The target is an RHS family protein from Xenorhabdus, and the sequence shown may be just one domain of it. Its binding site combines exposed nonpolar side chains with many arginines and lysines.

Target sequence: MGQYADEETGLYYNRFRYYDHETGQYLTPDPLNLSGGFNPYGYVHNPVRFVDPLGLSSDKTTFYHAGGFDEDTKIDLSRGKGRKDFDPRGKKGFYVTASKEQALKWSKKRDLPTLATFEMPNSELAKLNIKVFDMNSPTDRKEWERYVTEGRKGKLVHNYDGVSGPMLMNPFEFKHGSPPDIQGHQLALYTQKAANLFDQHKISVQRVANGKIVDDCP

Starting minibinder, 70 residues: QSIREMIKKLFFKFMDFVYLNEDDYEDALKDKEILRDLFIEFADFVTDEFSEDELIKYFDEFYEKYDLNQ

In silico complex, binder last:
Amino acid sequence: MGQYADEETGLYYNRFRYYDHETGQYLTPDPLNLSGGFNPYGYVHNPVRFVDPLGLSSDKTTFYHAGGFDEDTKIDLSRGKGRKDFDPRGKKGFYVTASKEQALKWSKKRDLPTLATFEMPNSELAKLNIKVFDMNSPTDRKEWERYVTEGRKGKLVHNYDGVSGPMLMNPFEFKHGSPPDIQGHQLALYTQKAANLFDQHKISVQRVANGKIVDDCP
Amino acid sequence: QSIREMIKKLFFKFMDFVYLNEDDYEDALKDKEILRDLFIEFADFVTDEFSEDELIKYFDEFYEKYDLNQ
Repeated sequence: MGQYADEETGLYYNRFRYYDHETGQYLTPDPLNLSGGFNPYGYVHNPVRFVDPLGLSSDKTTFYHAGGFDEDTKIDLSRGKGRKDFDPRGKKGFYVTASKEQALKWSKKRDLPTLATFEMPNSELAKLNIKVFDMNSPTDRKEWERYVTEGRKGKLVHNYDGVSGPMLMNPFEFKHGSPPDIQGHQLALYTQKAANLFDQHKISVQRVANGKIVDDCP
Repeated sequence: QSIREMIKKLFFKFMDFVYLNEDDYEDALKDKEILRDLFIEFADFVTDEFSEDELIKYFDEFYEKYDLNQ
């Protein structure tokens, strides 16, 4: 298959960027294969637990945001687009992930020039009312499906400071009756309290090009 | 198997791509002609199996069937 040659040759228009298959997403050029969507559940069952699978981590949890931040940029909830997976009606989220690899792949896919890193003490996270979806729980899985459905429709209601769970990767197919394609991790922040707390713990902003952190020294 | 079903699968993949990148395609989501042109470009990027007439025909059918005016 020409997958790797396509990355190197630039055979694609930039508006149809393909996804890194290491995260389990790949746009095939063959329409006969489109029904074969992506493999699944290797990264999506417990995305938060990939960060700390043994529960032996320090007192801190690290989060990443691929975006256009510089070191002086503060989180600005008004700049969100709204109607994303967990967004409640009338609010816009600032989305981070506990997976550095996922954030770098987002940066590559969307040509986002910076990676902001937030090192959050767990005692500080405990001050926030965060809804966390455990996808091993059938109850949480159904609630997650409701959240992503209602969030994308602009009808979701909640008052959490943040919501943590996986991403919906086939929103159109899911809307029309297909099983959800569930991948990765996202934590969306919705309140100024949460934004301020994360801003107090931003430890770096690094330049990123082609999905890789760029050394400041040539 | 049929041309219609193959283009339906292509259309669904295209619409997942658009919905995952809504911020980039707001104009297309508001305008059938822009979305159709984008679909034709996407199809040409993915495959050379379908004529433009076939792509237009089935795009128009699916656009109405799946109520994309909302």

In the starting complex, binder helix 1 lies along the target's M169 to E173 stretch, with binder F11, F12, M15, D16 and Y19 gathered around target F172. Helix 2 covers target R15 and F16, while the binder's C-terminal loop reaches target F172 and H176. Every structure and every effect on binding here comes from a computer model, not from measurement. Each mutant is made from, and compared with, the best design so far, called the reference.

## Mutant 1

What happens when the binder receives M6->W and D16->Y?

The pair is predicted to be very harmful. Both sit in helix 1, where M6 has no lasting target contact but D16 hydrogen-bonds to the backbone of target F172 and E173. The mutant cannot be placed reliably on the target. A bulky tyrosine probably cannot reproduce those bonds, though neither mutation is tested alone.

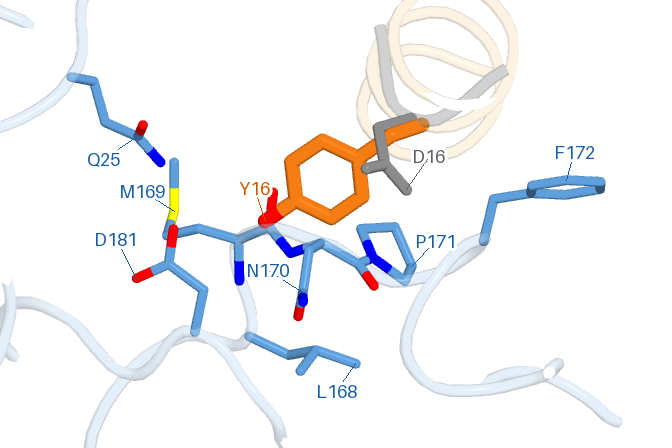
D16->Y overlaid on the reference pose near target L168 to F172, with the old side chain gray, the new one orange and target residues blue. Only one of the repeated predictions is pictured each time, with dashes for its possible hydrogen bonds; the description keeps to bonds found in a majority of the models.

## Mutant 2

How does the binder fare with F12->L, Y19->E and V46->E?

The predicted effect is very harmful. In the reference, binder F12 rests against target F172 and E173, binder Y19 against target P171 and F172, and V46 in helix 2 has no regular partner. No dependable binding arrangement remains. Placing a charge against the target's nonpolar rings is one plausible cause.

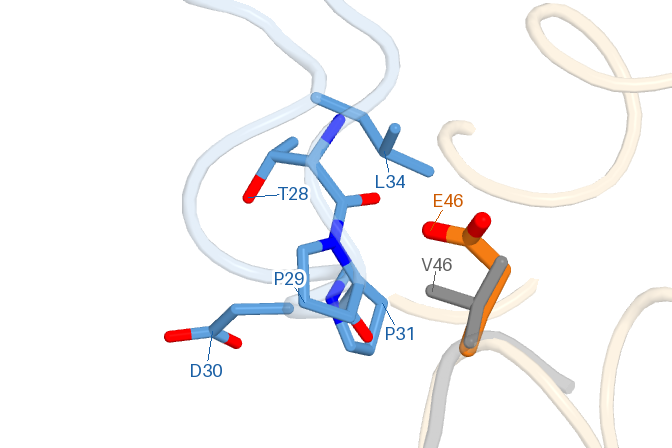
V46->E superimposed on the reference pose, near target T28 to P31 and L34.

## Mutant 3

What follows from F11->Y, D16->A and F45->Q?

Together they are predicted to be severely harmful. Binder F11 and F45 originally touch target F172 and F16, respectively, and both become more polar, while alanine lacks the hydrogen-bonding group of binder D16. The mutant's position is uncertain, and any of these changes could be responsible.

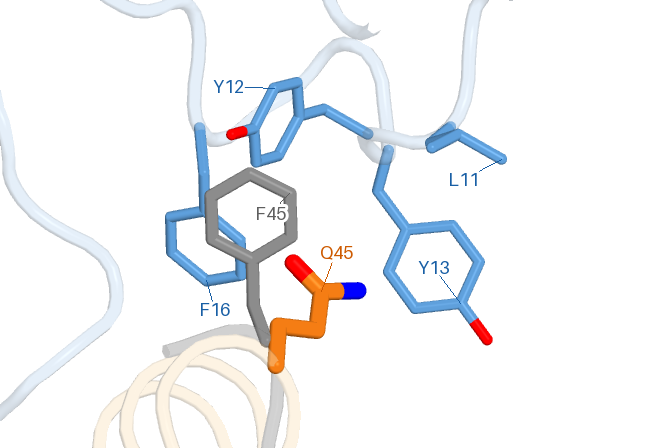
F45->Q laid over the reference pose, beside target L11, Y12, Y13 and F16.

## Mutant 4

What is the effect of pairing D16->S with Y66->W?

This combination is predicted to be very harmful. Serine may be too short to replace aspartate at the backbone of target F172 and E173, and tryptophan enlarges the binder loop residue that meets target H176. With no trustworthy model of the complex, the two effects cannot be separated.

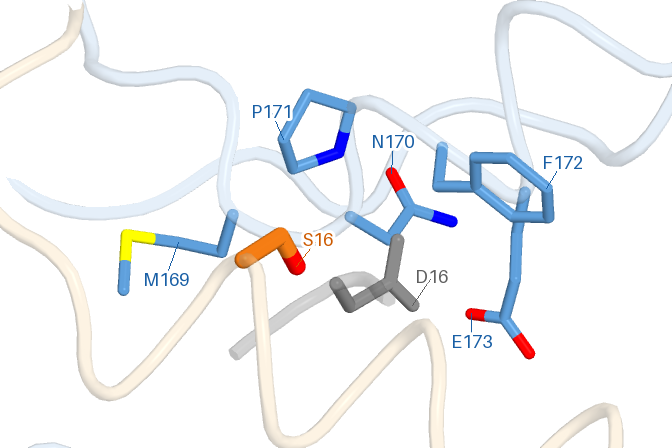
D16->S overlaid on the reference pose, alongside target M169 to E173.

## Mutant 5

What does Q70->D do at the binder's C-terminus?

It is predicted to be harmless, with no real gain. Binder Q70 has no stable partner, whereas D70 touches target K153. Nearby, binder D67 gains a salt bridge to target K175 and a backbone hydrogen bond to target H176. Despite these additions, the starting design remains the reference.

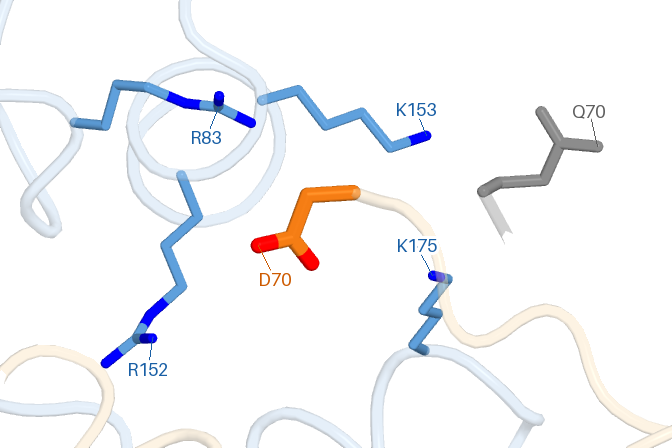
Q70->D near target R83, R152, K153 and K175, with the old binder overlaid on the new pose.

## Mutant 6

How do F12->K and V46->E affect the design?

They are predicted to be harmful. Binder K12 stays beside target E173 but loses target F172, as does binder L68. On helix 2, E46 now meets target Y19 and F45 meets target H21. Reduced cover over target F172 may outweigh those new contacts.

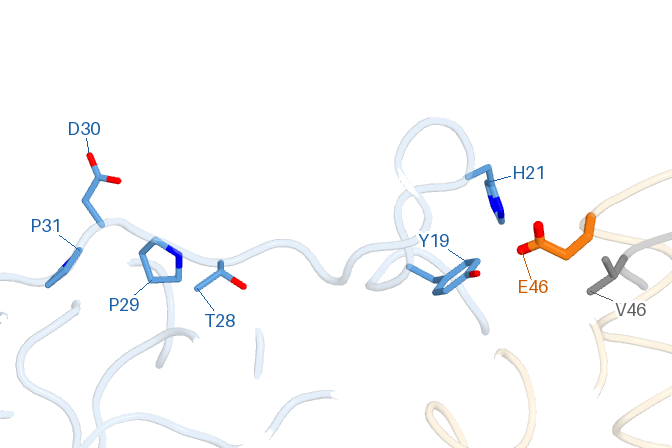
V46->E with target Y19, H21 and T28 to P31.

## Mutant 7

What comes of introducing two methionines, K13->M and V46->M?

The prediction is that they are harmful. Binder K13 lies against target L27 in the reference, while V46 has no consistent contact. The mutant finds no convincing placement, and the old contacts do little to explain why.

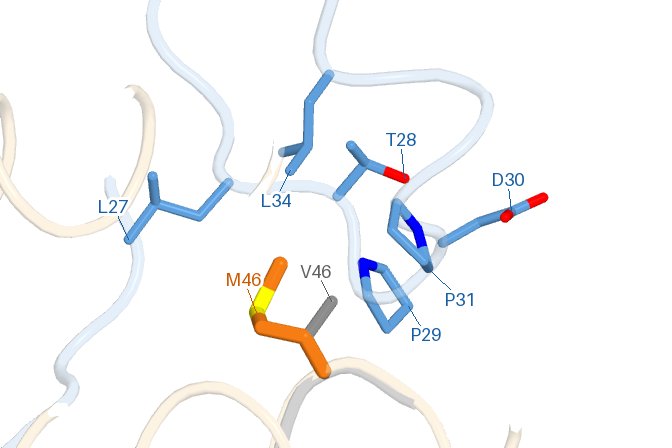
V46->M superimposed on the reference pose, near target L27 to P31 and L34.

## Mutant 8

How does Y66->L perform by itself?

This single mutation is predicted to be very harmful. Binder Y66 leans on target H176, and with leucine there the complex can no longer be modelled with confidence. A flat aromatic ring may be needed to meet the histidine or to shape the binder's loop.

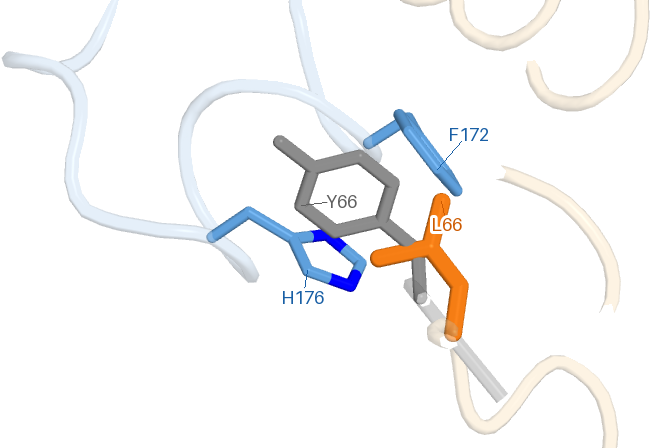
Y66->L beside target F172 and H176.

## Mutant 9

What happens with K9->W and Y19->W in helix 1?

The pair is predicted to be helpful, and this mutant becomes the reference. Binder position 9 has no persistent target contact before or after. Binder W19 keeps target P171 and F172 and extends to K175, while the binder shifts and a backbone hydrogen bond to target R152 disappears. The wider ring may explain the gain, but an indirect contribution from W9 is possible.

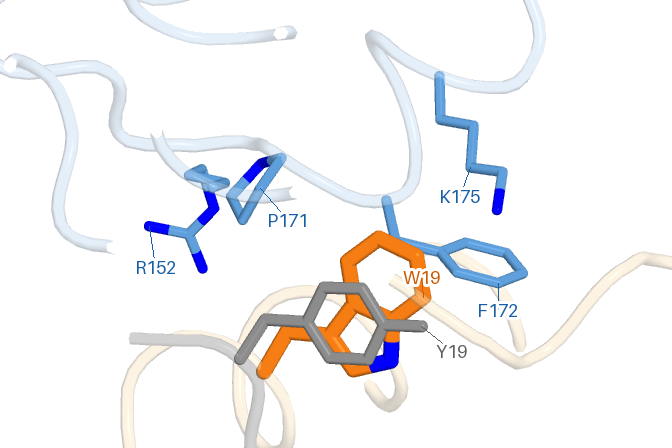
Y19->W among target R152, P171, F172 and K175.

## Mutant 10

How does the new reference respond to D67->Y?

The mutation is predicted to be harmful. Binder D67 forms a salt bridge with target K175 and a backbone hydrogen bond with H176, whereas tyrosine only grazes target F172. The binder moves, and its Y66 and Q70 pick up hydrogen bonds to target H176 and K175, respectively. These apparently fail to make up for the lost charge pair.

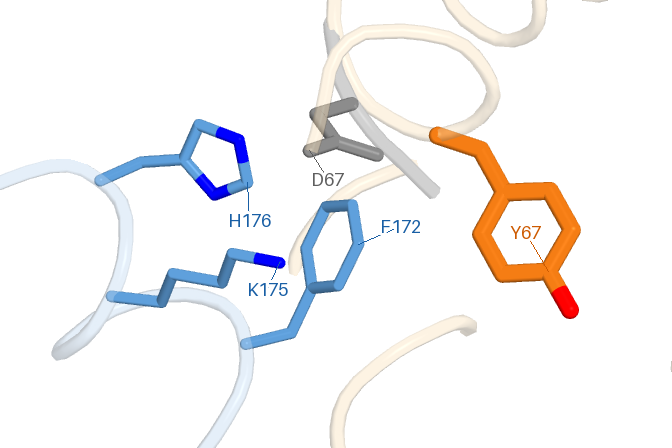
D67->Y near target F172, K175 and H176.

## Mutant 11

What results from D24->I together with Q70->D?

They are predicted to be harmless, and the reference stays as it is. Binder position 24 gives up a salt bridge with target R110, while position 70 exchanges its hydrogen bond to target R152 for a salt bridge. The loss and gain may offset each other in the shifted complex, or both may matter little.

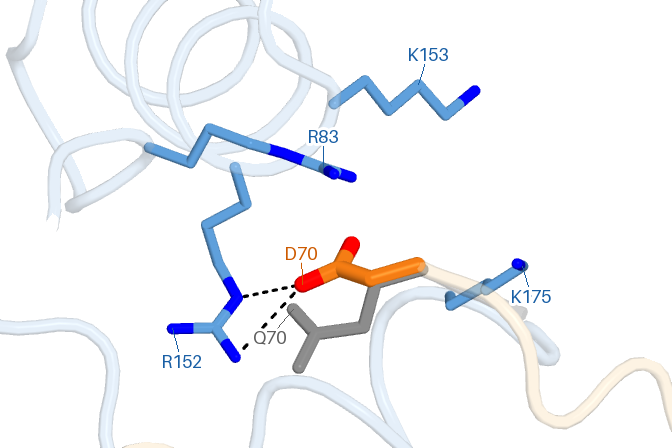
Q70->D with target R83, R152, K153 and K175.

## Mutant 12

What does Q70->D do alone, now that the binder carries W9 and W19?

Again it is predicted to be harmless, and it is not kept. The hydrogen bond to target R152 gives way to glancing contacts with target R83, R152, K153 and K175. The binder also shifts, bringing helix 2 against target Y19 and H21 with no net benefit.

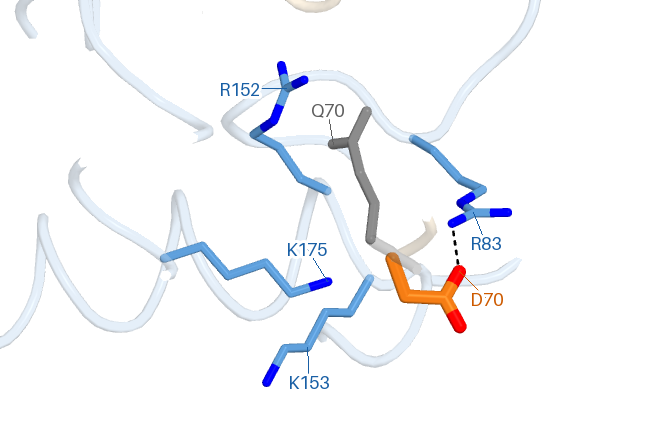
Q70->D amid target R83, R152, K153 and K175.

## Mutant 13

How do Y25->D, Y66->H and D67->Q fare as a set?

Their predicted effect is very harmful. Binder Y25 only brushes target R15 in the reference, but Y66 and D67 hold the loop against target H176 and K175. The mutant has no well-defined placement. Mutants 8 and 10 cast suspicion on the loop mutations, without clearing Y25->D.

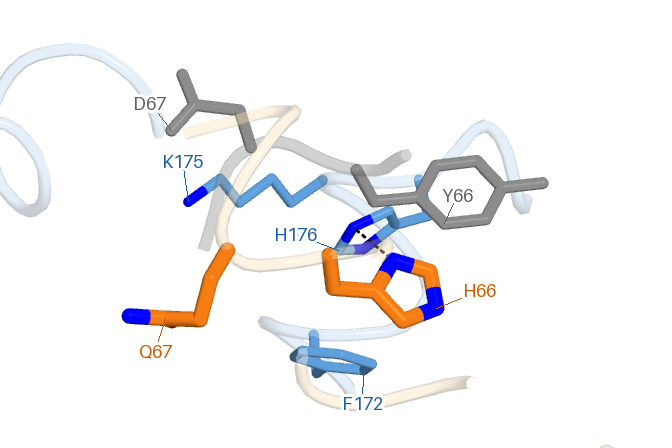
Y66->H and D67->Q beside target F172, K175 and H176.

## Mutant 14

What is the outcome of K13->R, W19->Y and D24->E?

The trio is predicted to be harmful. Binder R13 and E24 preserve the salt bridges to target E173 and R110. Binder Y19 still meets target P171 and F172, and hydrogen-bonds to K175 instead of resting against it. As the binder shifts, its D16 loses packing against target E173 and its L38 leaves target F16. A looser fit may be the cause, though no single mutation can be blamed.

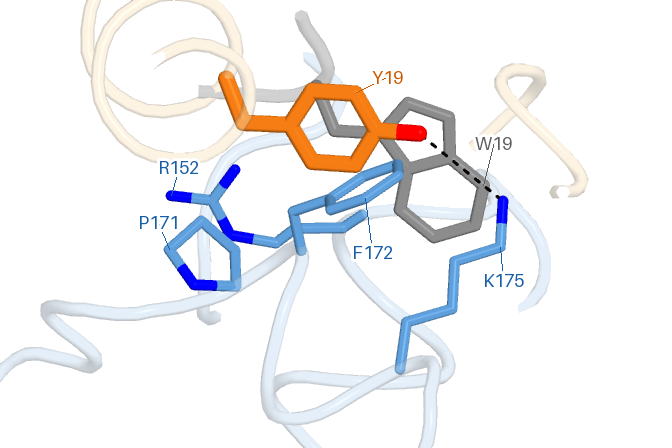
W19->Y with target R152, P171, F172 and K175.

## Mutant 15

What if W19->Y comes with D16->N and D24->I?

This set is also predicted to be harmful. Binder N16 retains the hydrogen bonds to the target backbone and replaces a like-charge encounter with target E173 by a hydrogen bond. However, binder Y19 no longer reaches target K175, binder I24 cannot form the salt bridge to target R110, and binder L38 slips off target R15. These losses may outweigh any relief at position 16.

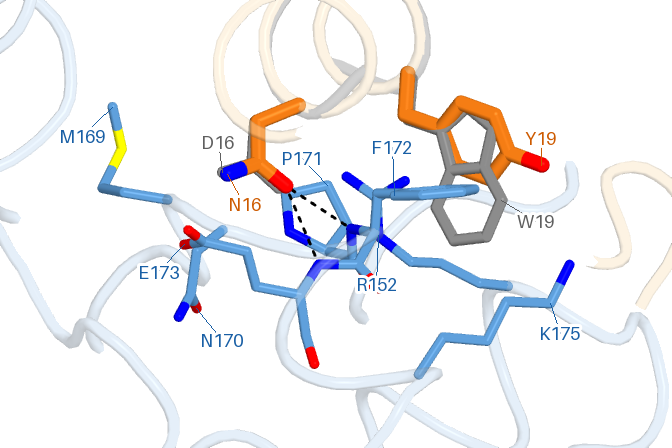
D16->N and W19->Y near target R152, M169 to E173 and K175, with the old binder overlaid on the new pose.

## Mutant 16

Where do F45->L, D48->K and Q70->D leave the design?

They are predicted to be helpful, and all three enter the reference. Binder L45 keeps target F16 but drops the phenylalanine's contacts with target N14 and Y26. Loop position 48 has no regular partner either way, and binder D70 settles against target R152 and K153. Since Q70->D alone makes little difference, the other mutations probably contribute, but the contacts do not show how.

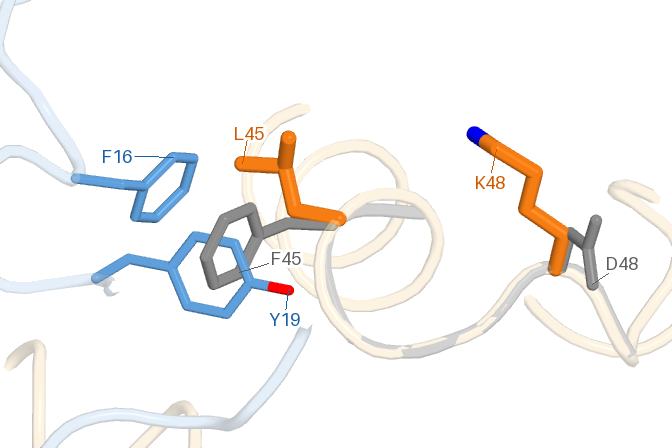
F45->L and D48->K with target F16 and Y19, the old binder superimposed on the new pose.

## Mutant 17

What does F12->V do in helix 1?

It is predicted to be harmless but no improvement, so F12 stays. Valine loses target H176 yet keeps F172 and E173, and binder Y66 gains contact with target F172. A smaller nonpolar side chain seems sufficient here, which suggests that F12->L is not the main problem in mutant 2.

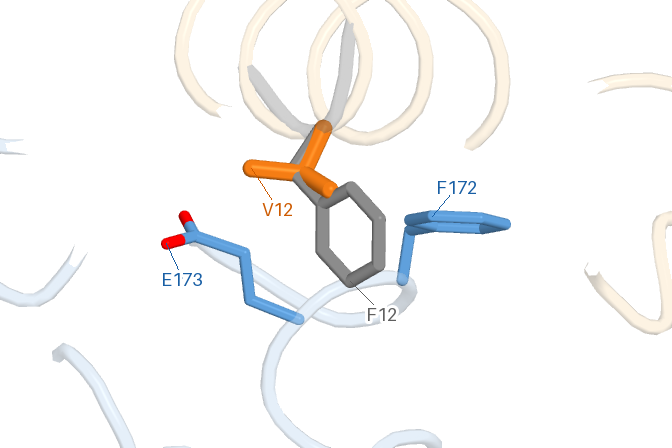
F12->V beside target F172 and E173, with the old binder laid over the new pose.

## Mutant 18

How does W19->L compare with the reference?

Leucine is predicted to be helpful and is carried forward. It gives up target K175 but retains P171, F172 and the backbone hydrogen bond to target R152 present in the current reference. Elsewhere, binder E22 gains a salt bridge to target K84, binder D23 hydrogen-bonds to the backbone of target G82, and binder Y66 reaches target F172. The compact side chain may let the neighboring helix turn settle closer.

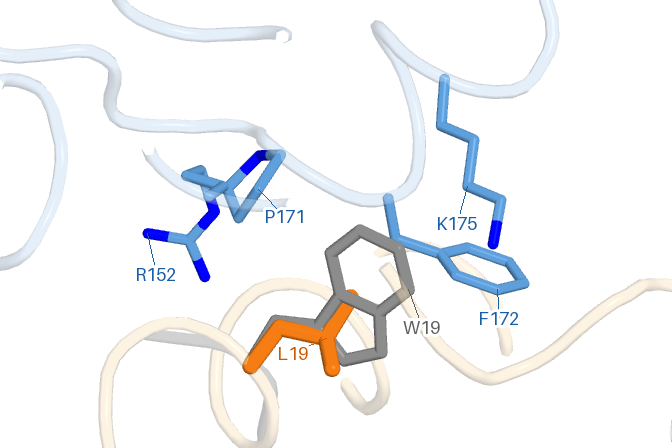
W19->L among target R152, P171, F172 and K175.

## What this target wants

Mutant 18 is the best design overall and is predicted to bind far better than the start. It differs from the start by K9->W, Y19->L, F45->L, D48->K and Q70->D.

Final sequence: QSIREMIKWLFFKFMDFVLLNEDDYEDALKDKEILRDLFIEFADLVTKEFSEDELIKYFDEFYEKYDLND

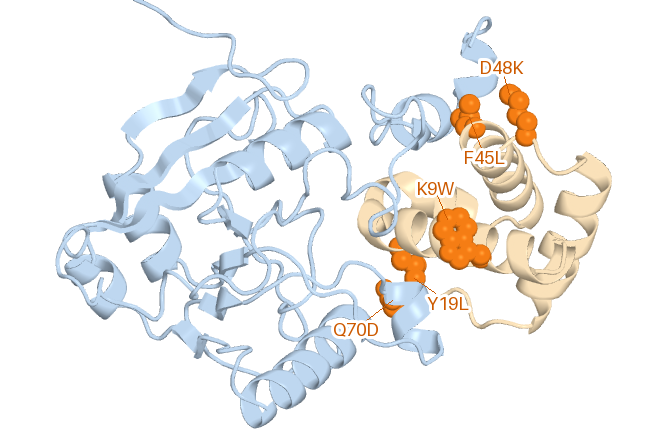
The whole final complex, with the target pale blue, the binder pale orange and side chains that differ from the start as orange spheres.

The predictions favor a nonpolar cradle around target P171 and F172, built from binder F11, F12, M15, L19, L20, Y66 and L68. Greater bulk is not always better: leucine outperforms tryptophan at 19, and valine suffices at 12. Position 66 fares best with tyrosine. Binder position 16 appears to need a side chain that hydrogen-bonds to the backbone of target F172 and E173, as aspartate does, although it is never changed alone. On helix 2, L38, E41 and L45 cover target R15 and F16.

Around this core, the favored design sets acidic side chains against the target's basic ones. Binder D67, paired with target K175, has the clearest support. Binder E22, D24, E41 and D70 also form modelled salt bridges, though Q70->D alone shows that adding an acid need not help.

The predictions argue against leucine at binder position 66 and tyrosine at 67. Less certainly, because the mutations come in groups, they also disfavor charged residues at 12 or 19, and tyrosine, alanine or serine at 16.